The target is a phage tail protein from Chromobacterium, and the sequence shown may be only one domain of it. Phage tail proteins help form the structure through which a bacterial virus attaches to its host and delivers its DNA. The binder is a minibinder of 94 residues, and the interface involves its third and fourth helices.

Target sequence: MKFSKKTGCFYPDDIFYSNMPGDLIEVSTEEFNAALARKAGATLDVQNGKLLIGEAPSLSDGQLLDHAKQNKTASIVTAISQLESEQHRATREVLAAILAGRAVADILHDEAGARLLRVESDISQWRAKLSDVSKAQTMAELAAIAA

Starting binder sequence: SYAEPELKKIAKEDPDPEIRKAAQEALDLLKQIKDPKKAVEAVLILKRGLRDGKNNIKAFKENGVEPEKIRKFILMNLQFAVNQLKEIVERQNQ

Co-folded model of the target and the binder:
């Protein structure tokens, strides 16, 4: 295994590169594994041809909350995105039934209509949770939001 | 931009069954972490593992590296992150 401080990347020995960094150092399997096991935010440096693993800075309570909010937001946005695909298809199915001359009251009581109403309700609930995450000011408030 | 959405996509859509399995295992481990500070740490570990797996992909493709070697490199970084999460979960159960 090789490492470049310039790129911050590891370079496996069994791969050929046409554009290799000029600052590559040899890294043992033990050093590589220690680097992969480093605490989040710990830096990688090179000194005297050796890989050095720096200490990770402590996160403040505000930084922890910001990271936790970003993570829960991303999870909620992903759930909404998956439902939006289903919403789009369900909307097309309802529209096709209307264009085929079916009464709207009958469509809303069948499988396509029920699925559309369920998906709309689920998206609405997820969006409300997204708003709650945005407003949370403590880790406890954030943890209380089921997502 | 963040680890969990990317892992969900990988667990569902990646063509390699070993990569799908590792991504799903990471997601399952995240759900088991009860301490909020440890949960943030776990997400940062996974985000770094995914980033480190990706850092060379452009260079690998530009140099005609075999798709199997690229997959092995990605899997190695992801499995290492999964093992770190396993240690976090084990420690919280002590």
């Amino acid at each position: 295994m090789k490492f470049s401080k310039k790129t911050g990347c590891f370079y496996p020995d069994d791969i050929f590169y046409s554009n290799m960094p000029g600052d590559l150092i040899e890294v043992s399997t033990e050093e590589f594994n220690a680097a992969l096991a480093r605490k989040a935010g710990a830096t990688l440096d090179v000194q005297n041809g050796k890989l050095l693993i720096g200490e990770a800075p402590s996160l403040s309570d505000g930084q922890l909350l910001d990271h936790a909010k970003q993570n829960k937001t991303a999870s909620i946005v992903t759930a909404i995105s998956q439902l939006e695909s289903e919403q789009h298809r369900a909307t097309r199915e309802v529209l096709a039934a209307i264009l085929a001359g079916r009464a709207v009251a009958d469509i809303l009581h069948d499988e396509a209509g029920a699925r559309l109403l369920r998906v709309e309700s689920d998206i609405s609930q997820w969006r409300a949770k997204l708003s709650d995450v945005s407003k949370a000011q403590t880790m406890a408030e954030l943890a209380a939001i089921a997502a | 931009s963040y680890a969990e959405p990317e892992l969900k996509k990988i667990a569902k859509e990646d063509p390699d069954p070993e990569i799908r399995k590792a991504a799903q295992e990471a997601l399952d481990l995240l759900k088991q972490i009860k301490d909020p500070k440890k949960a943030v740490e776990a997400v940062l570990i996974l985000k770094r593992g995914l980033r480190d797996g990706k850092n060379n992909i452009k260079a690998f493709k530009e140099n005609g590296v075999e798709p199997e070697k690229i997959r092995k490199f990605i899997l190695m970084n992801l499995q290492f992150a999964v093992n770190q999460l396993k240690e976090i979960v084990e420690r919280q159960n002590q």

The site on the target combines helices, strands and loops. Its helices supply greasy residues such as Phe32, Leu36, Leu64, Met139 and Leu142, along with the more polar His67 and Asn71. A strand carries Cys9 and Phe10, and nearby loops contribute Pro12, Ile15, Tyr17, Arg38 and Lys39. Arg38 and Lys39 give that part of the surface a positive charge. The structures here were computed, and every change in binding is a prediction, not a measurement. Each step tried one or more edits on the best design so far.

The first step made the edit P36L, near the start of the binder's third helix. The starting design had no reliable modelled pose, so the contacts of Pro36 are unknown. Leucine is predicted to bind more tightly, and the edit was carried forward. The binder's new Leu36 nestled against Met139, Leu142 and Ala143 of the target. A likely reason is that leucine offers a flexible, greasy side chain to a greasy patch.

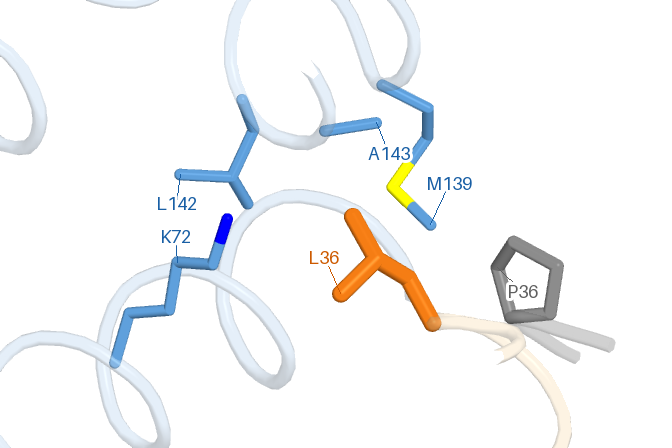
P36L on the binder, with the old side chain in gray, the new one in orange, and target residues Lys72, Met139, Leu142 and Ala143 in blue. Dashes in these pictures mark polar contacts in a single prediction; the discussion ignores those that don't recur across predictions.

The next step was N55I, further along the same helix. Asn55 had only grazed the target's Cys9, and isoleucine would swap its polar amide for a purely greasy side chain. The edited binder is predicted to bind more weakly, so the best design so far kept Asn55. No dependable pose came with Ile55, so its contacts can't be described. Perhaps a greasy side chain gained too little here to make up for the lost polarity.

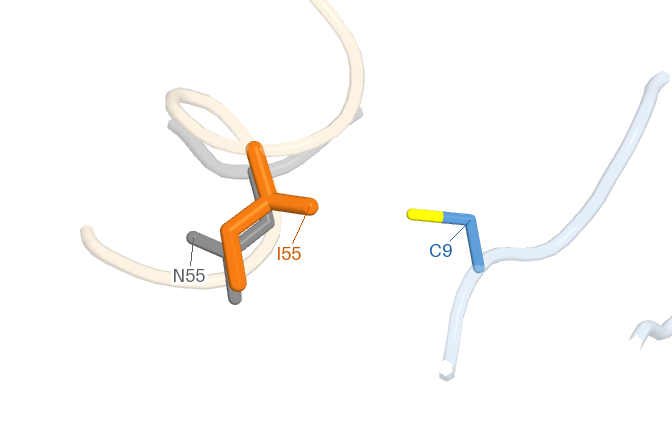
N55I on the binder, shown beside the target's Cys9.

Two edits came together in the following step, A39R + D52E, both in helix 3. Ala39 had lightly touched the target's Asn71, while Asp52 formed a salt bridge with the target's Arg38. Glutamate keeps the negative charge of aspartate but is one carbon longer. Predicted affinity was lower for the pair, and neither edit was kept. The modelling gave no clear interface, and the two effects can't be separated. One possibility is that the longer acid suited Arg38 less well.

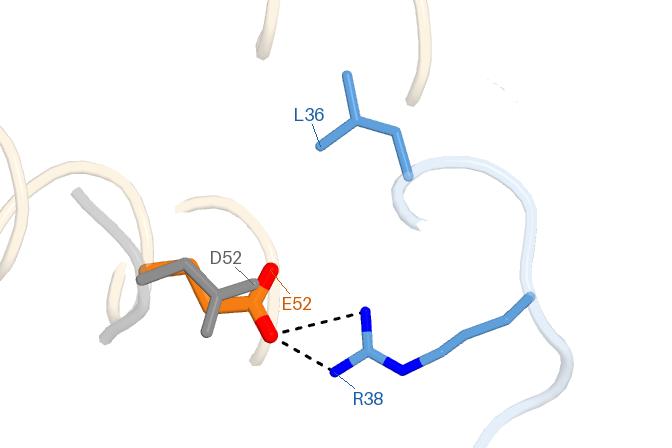
D52E on the binder, with the target's Leu36 and Arg38.

M76K then changed a residue in the binder's fourth helix. Met76 had rested against the target's Phe32, and the edit put a positive charge where there had been a greasy side chain. With lysine, the binder is predicted to bind more weakly, so Met76 stayed. Its new contacts could not be placed with confidence. The likely cost is that of setting a charged group beside an aromatic, greasy neighbor in place of methionine.

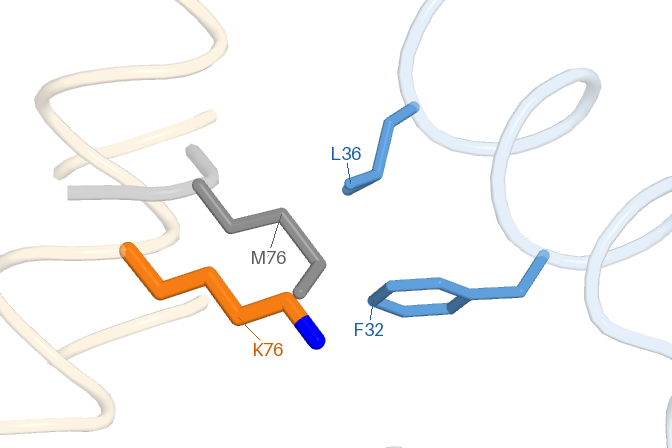
M76K on the binder, with the target's Phe32 and Leu36.

The next step joined E4G + L36I. Glu4, in a loop near the start of the binder, had leaned on the target's Ser75. The binder's Leu36 was still in contact with Met139, Leu142 and Ala143, and isoleucine would keep it greasy but move the branch closer to the backbone. The double edit came out with lower predicted affinity and was dropped. No trustworthy pose showed what either new residue touched. Isoleucine's different shape may have fitted the patch less well, but the loss of Glu4's side chain could also be to blame.

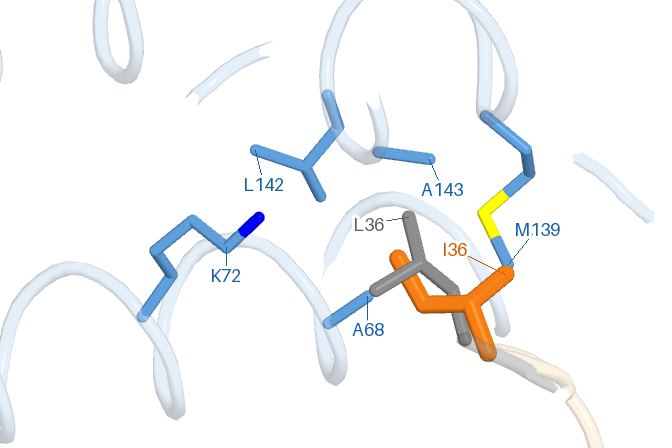
L36I on the binder, with target residues Ala68, Lys72, Met139, Leu142 and Ala143.

V40L was a small edit in helix 3, adding a single carbon. Val40 had sat against His67 and Ala68 of the target. The leucine version is predicted to bind much more weakly, and valine was retained. The model no longer settled on a clear interface. Since both side chains are greasy, size or shape is the likelier problem, with leucine perhaps too large for the space beside His67 and Ala68.

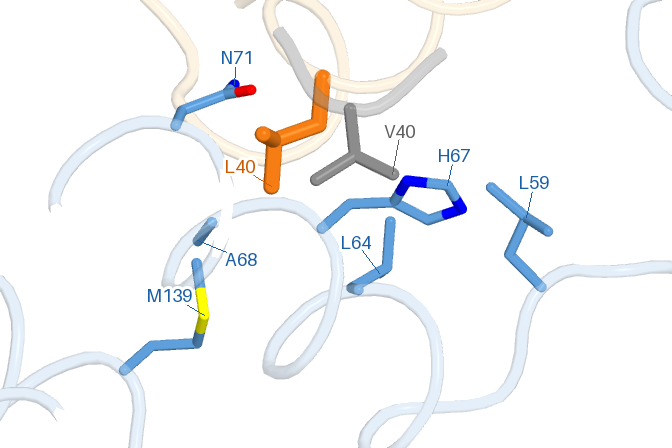
V40L on the binder, with target residues Leu59, Leu64, His67, Ala68, Asn71 and Met139.

The next edit, N56K, was also in helix 3. Asn56 had touched the target's Cys9, and its side chain had hydrogen-bonded to the backbone of the target's Phe10. Predicted affinity was essentially unchanged, so the edit was not adopted. Lys56 still met Cys9 but lost the hydrogen bond. Elsewhere, Val40 of the binder gained contact with the target's Leu64, while Phe60, Asn63 and Gln84 each lost a contact. The kept contact with Cys9 may have helped offset the missing hydrogen bond.

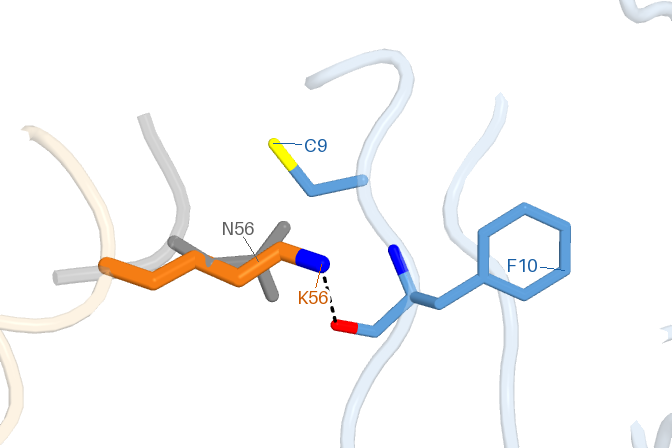
N56K on the binder, with the target's Cys9 and Phe10.

R48Q + F80I followed, one edit in each of the two interface helices. Arg48 had lain against the target's Arg38, close to its like charge, while its side chain hydrogen-bonded to the backbone of the target's Leu36 and Arg38. Phe80 had touched Asn33, Leu36 and Ala37 of the target. Together the edits are predicted to bind much more tightly, and both were carried forward. Gln48 hydrogen-bonded to the backbone of Arg38 and Gly41 and also touched Ala40, while Ile80 kept Leu36 and Ala37 but not Asn33. Binder residue Leu44 now reached His67. Removing a positive charge from beside Arg38 may have helped, but the gain can't be divided between the two edits.

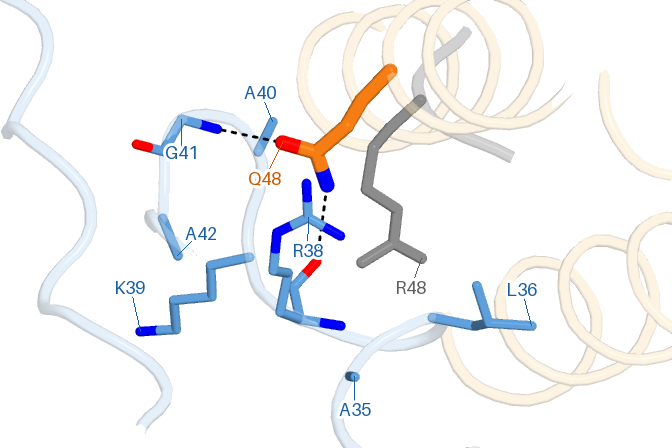
R48Q on the binder, with target residues Ala35, Leu36, Arg38, Lys39, Ala40, Gly41 and Ala42.

The next step returned to position 52 with D52N alone. Asp52 was still paired with the target's Arg38, and asparagine is nearly the same size but carries no charge. The neutral version is predicted to bind more weakly, so aspartate remained. Asn52 only skimmed the target's Leu36 and Arg38, and binder residues Leu44 and Gln48 lost their contacts with His67 and Ala40. The simplest explanation is the loss of the opposite charge facing Arg38.

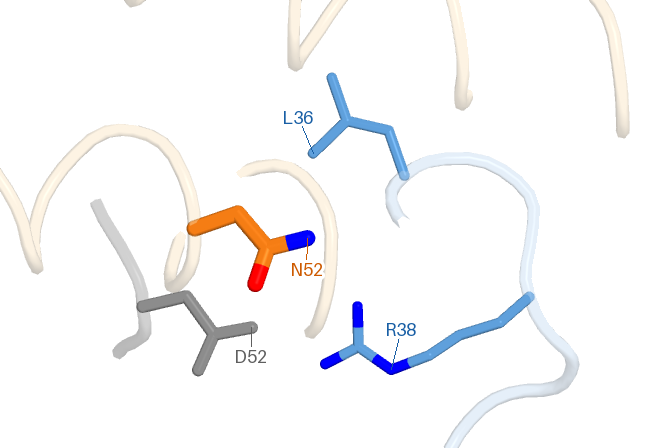
D52N on the binder, with the target's Leu36 and Arg38.

F60V then trimmed a large aromatic side chain in helix 3. Phe60 had rested on Pro12 and Tyr17 of the target. Predicted affinity barely moved, and Phe60 was kept. The smaller Val60 just brushed Tyr17, and binder residues Leu44, Gln48 and Asn56 each lost a contact as well. The contacts alone don't explain why so many losses carried no visible cost.

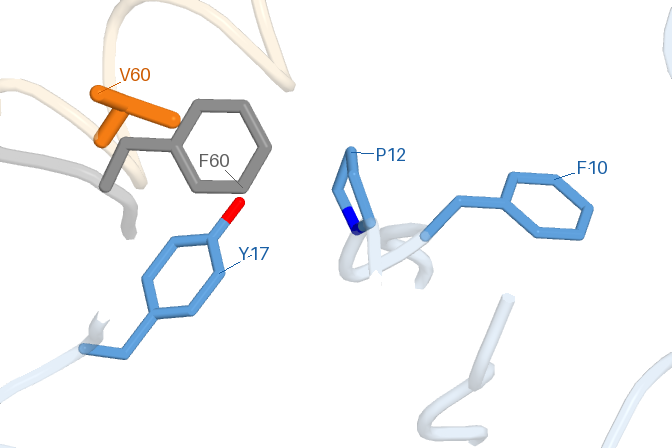
F60V on the binder, with the target's Phe10, Pro12 and Tyr17.

Position 55 came up again with N55K. Asn55 still made only slight contact with the target's Cys9, and lysine is both longer and positively charged. This version is predicted to bind more tightly, and Lys55 joined the best design so far. The new side chain lay firmly against Cys9. In the binder, Ile45 gained contact with the target's Lys39 and Ile80 with Phe32, though Lys69 and Gln84 each lost a hydrogen bond to the target's backbone. Lysine's extra length probably explains its fuller contact.

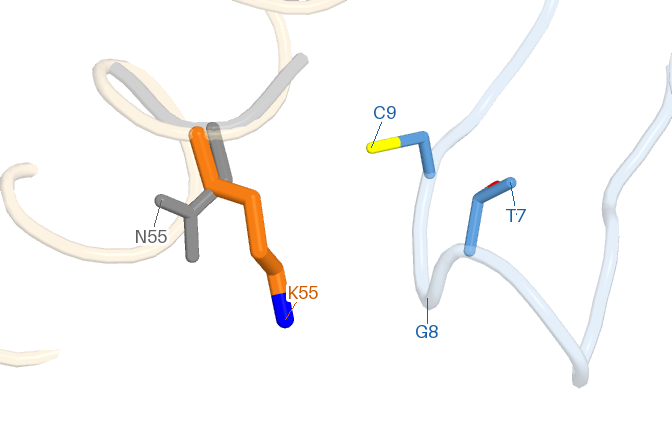
N55K on the binder, with the target's Thr7, Gly8 and Cys9.

The next step paired I45P + K69R. Ile45, well inside helix 3, had touched Ala37 and Lys39 of the target, while Lys69 in helix 4 had lain against Ile15. The pair is predicted to bind much more weakly, and both edits were discarded. No clear interface was modelled. Proline commonly disrupts the middle of a helix, which makes it the leading suspect, although this step does not rule out a cost from Arg69.

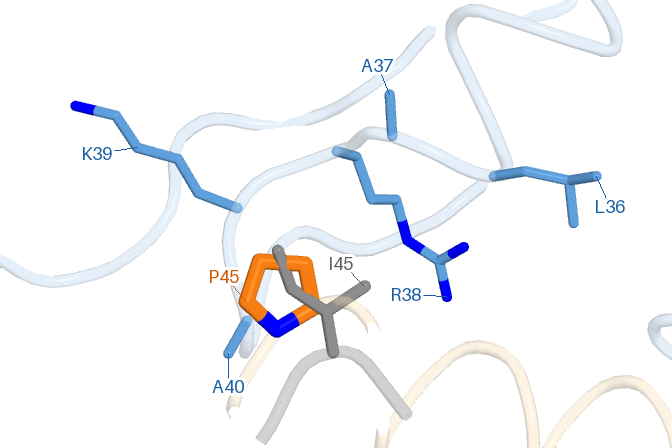
I45P on the binder, with target residues Leu36, Ala37, Arg38, Lys39 and Ala40.

N56Q lengthened the side chain at position 56 while keeping its amide. Asn56 had touched the target's Cys9 and hydrogen-bonded to the backbone of Phe10. Predicted affinity held steady, so asparagine stayed in place. Gln56 kept both interactions and added contact with the side of Phe10. Around it, the binder's Ala59 and Phe73 gained contacts, while Ile45, Phe60 and Asn63 lost some. Keeping the same amide chemistry probably explains why so little changed.

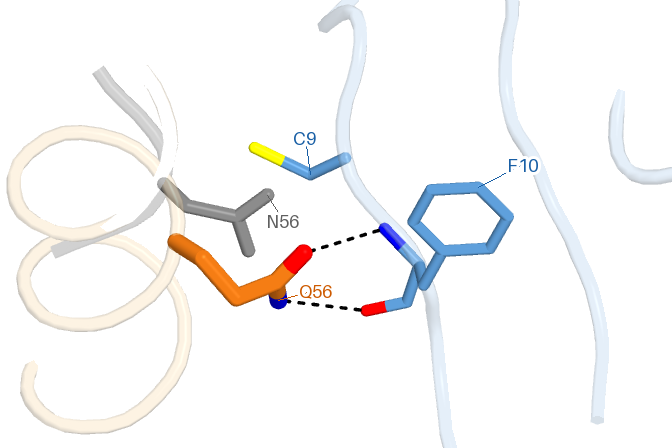
N56Q on the binder, with the target's Cys9 and Phe10.

S1L + Y2S moved to the binder's first two residues, in a loop. Ser1 had no lasting contact with the target, and Tyr2 had only grazed Asn71. The pair is predicted to bind more weakly, and neither edit was retained. Leu1 still found no steady partner, while Ser2 brushed Ala74. Further away, some contacts of helices 3 and 4 were gained and others lost. The contacts give no clear reason for the decline.

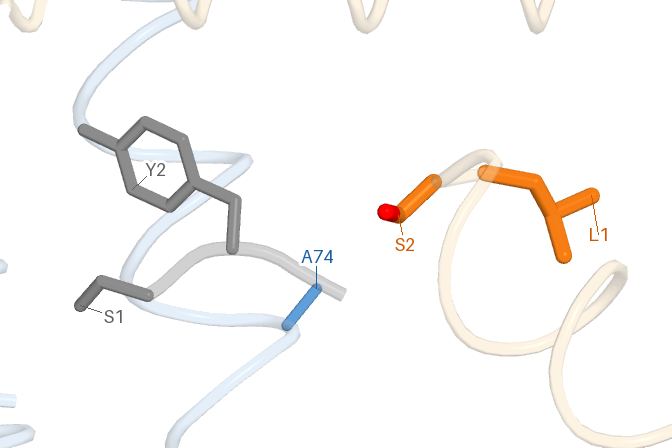
S1L + Y2S on the binder, with the old binder laid over the new pose and the target's Ala74 shown.

K37R + I45P brought proline back to position 45 with a different partner. Lys37 had lain along the target's Leu64, and Ile45 had again touched Ala37 and Lys39. Predicted affinity was much lower, and the best design so far was left as it was. Arg37 preserved the contact with Leu64, but Pro45 only skimmed Arg38 and Ala40. That points toward proline's effect on the helix, though neither step tested it alone.

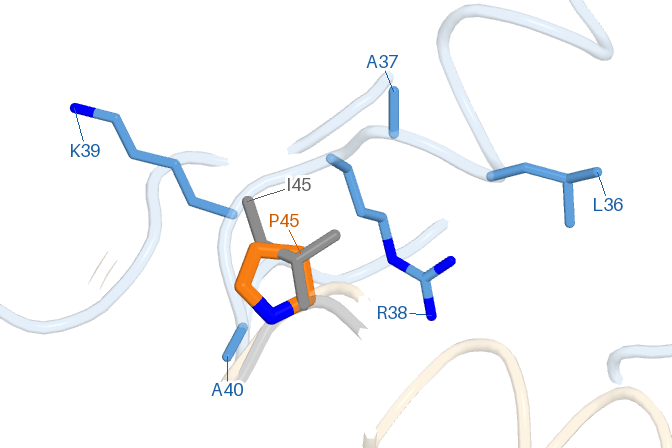
I45P on the binder, with target residues Leu36, Ala37, Arg38, Lys39 and Ala40.

The overall best design was therefore the one that carried P36L, R48Q + F80I and N55K, and it is predicted to bind much more tightly than the starting design.

Final binder sequence: SYAEPELKKIAKEDPDPEIRKAAQEALDLLKQIKDLKKAVEAVLILKQGLRDGKKNIKAFKENGVEPEKIRKFILMNLQIAVNQLKEIVERQNQ

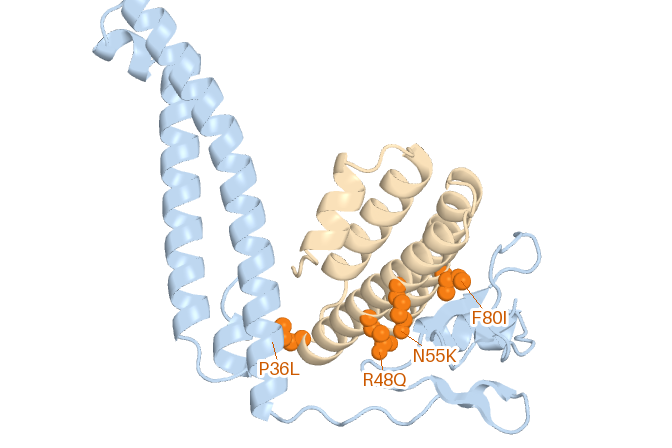
The whole final complex, with the target in pale blue, the binder in pale orange, and the side chains that differ from the start as orange spheres.

Taken together, the predictions favor a binder that lays helix 3 along this site and supports it with helix 4. At position 36 they favor leucine against Met139, Leu142 and Ala143; proline was worse, and isoleucine fell short only alongside another edit. Position 40 calls for a compact, greasy valine beside Leu64, His67 and Ala68, and position 76 for a greasy methionine against Phe32. Position 52 needs a negative charge facing Arg38, with aspartate the safest choice, since glutamate was tried only in a pair. At position 55, a long lysine reaching Cys9 did better than asparagine, while isoleucine did worse than asparagine.

Other positions leave more room or more doubt. Position 56 tolerated asparagine, lysine and glutamine, and position 60 accepted phenylalanine or valine. Gln48 and Ile80 arrived together, so their separate value is unknown. Asn63, which hydrogen-bonds with the backbone of Ser18 and Asn19, was never edited. The predictions advise against extra bulk at position 40, a charge at position 76 and loss of the acid at position 52. They also warn against proline at position 45, with the caution that it was always tested with a second edit.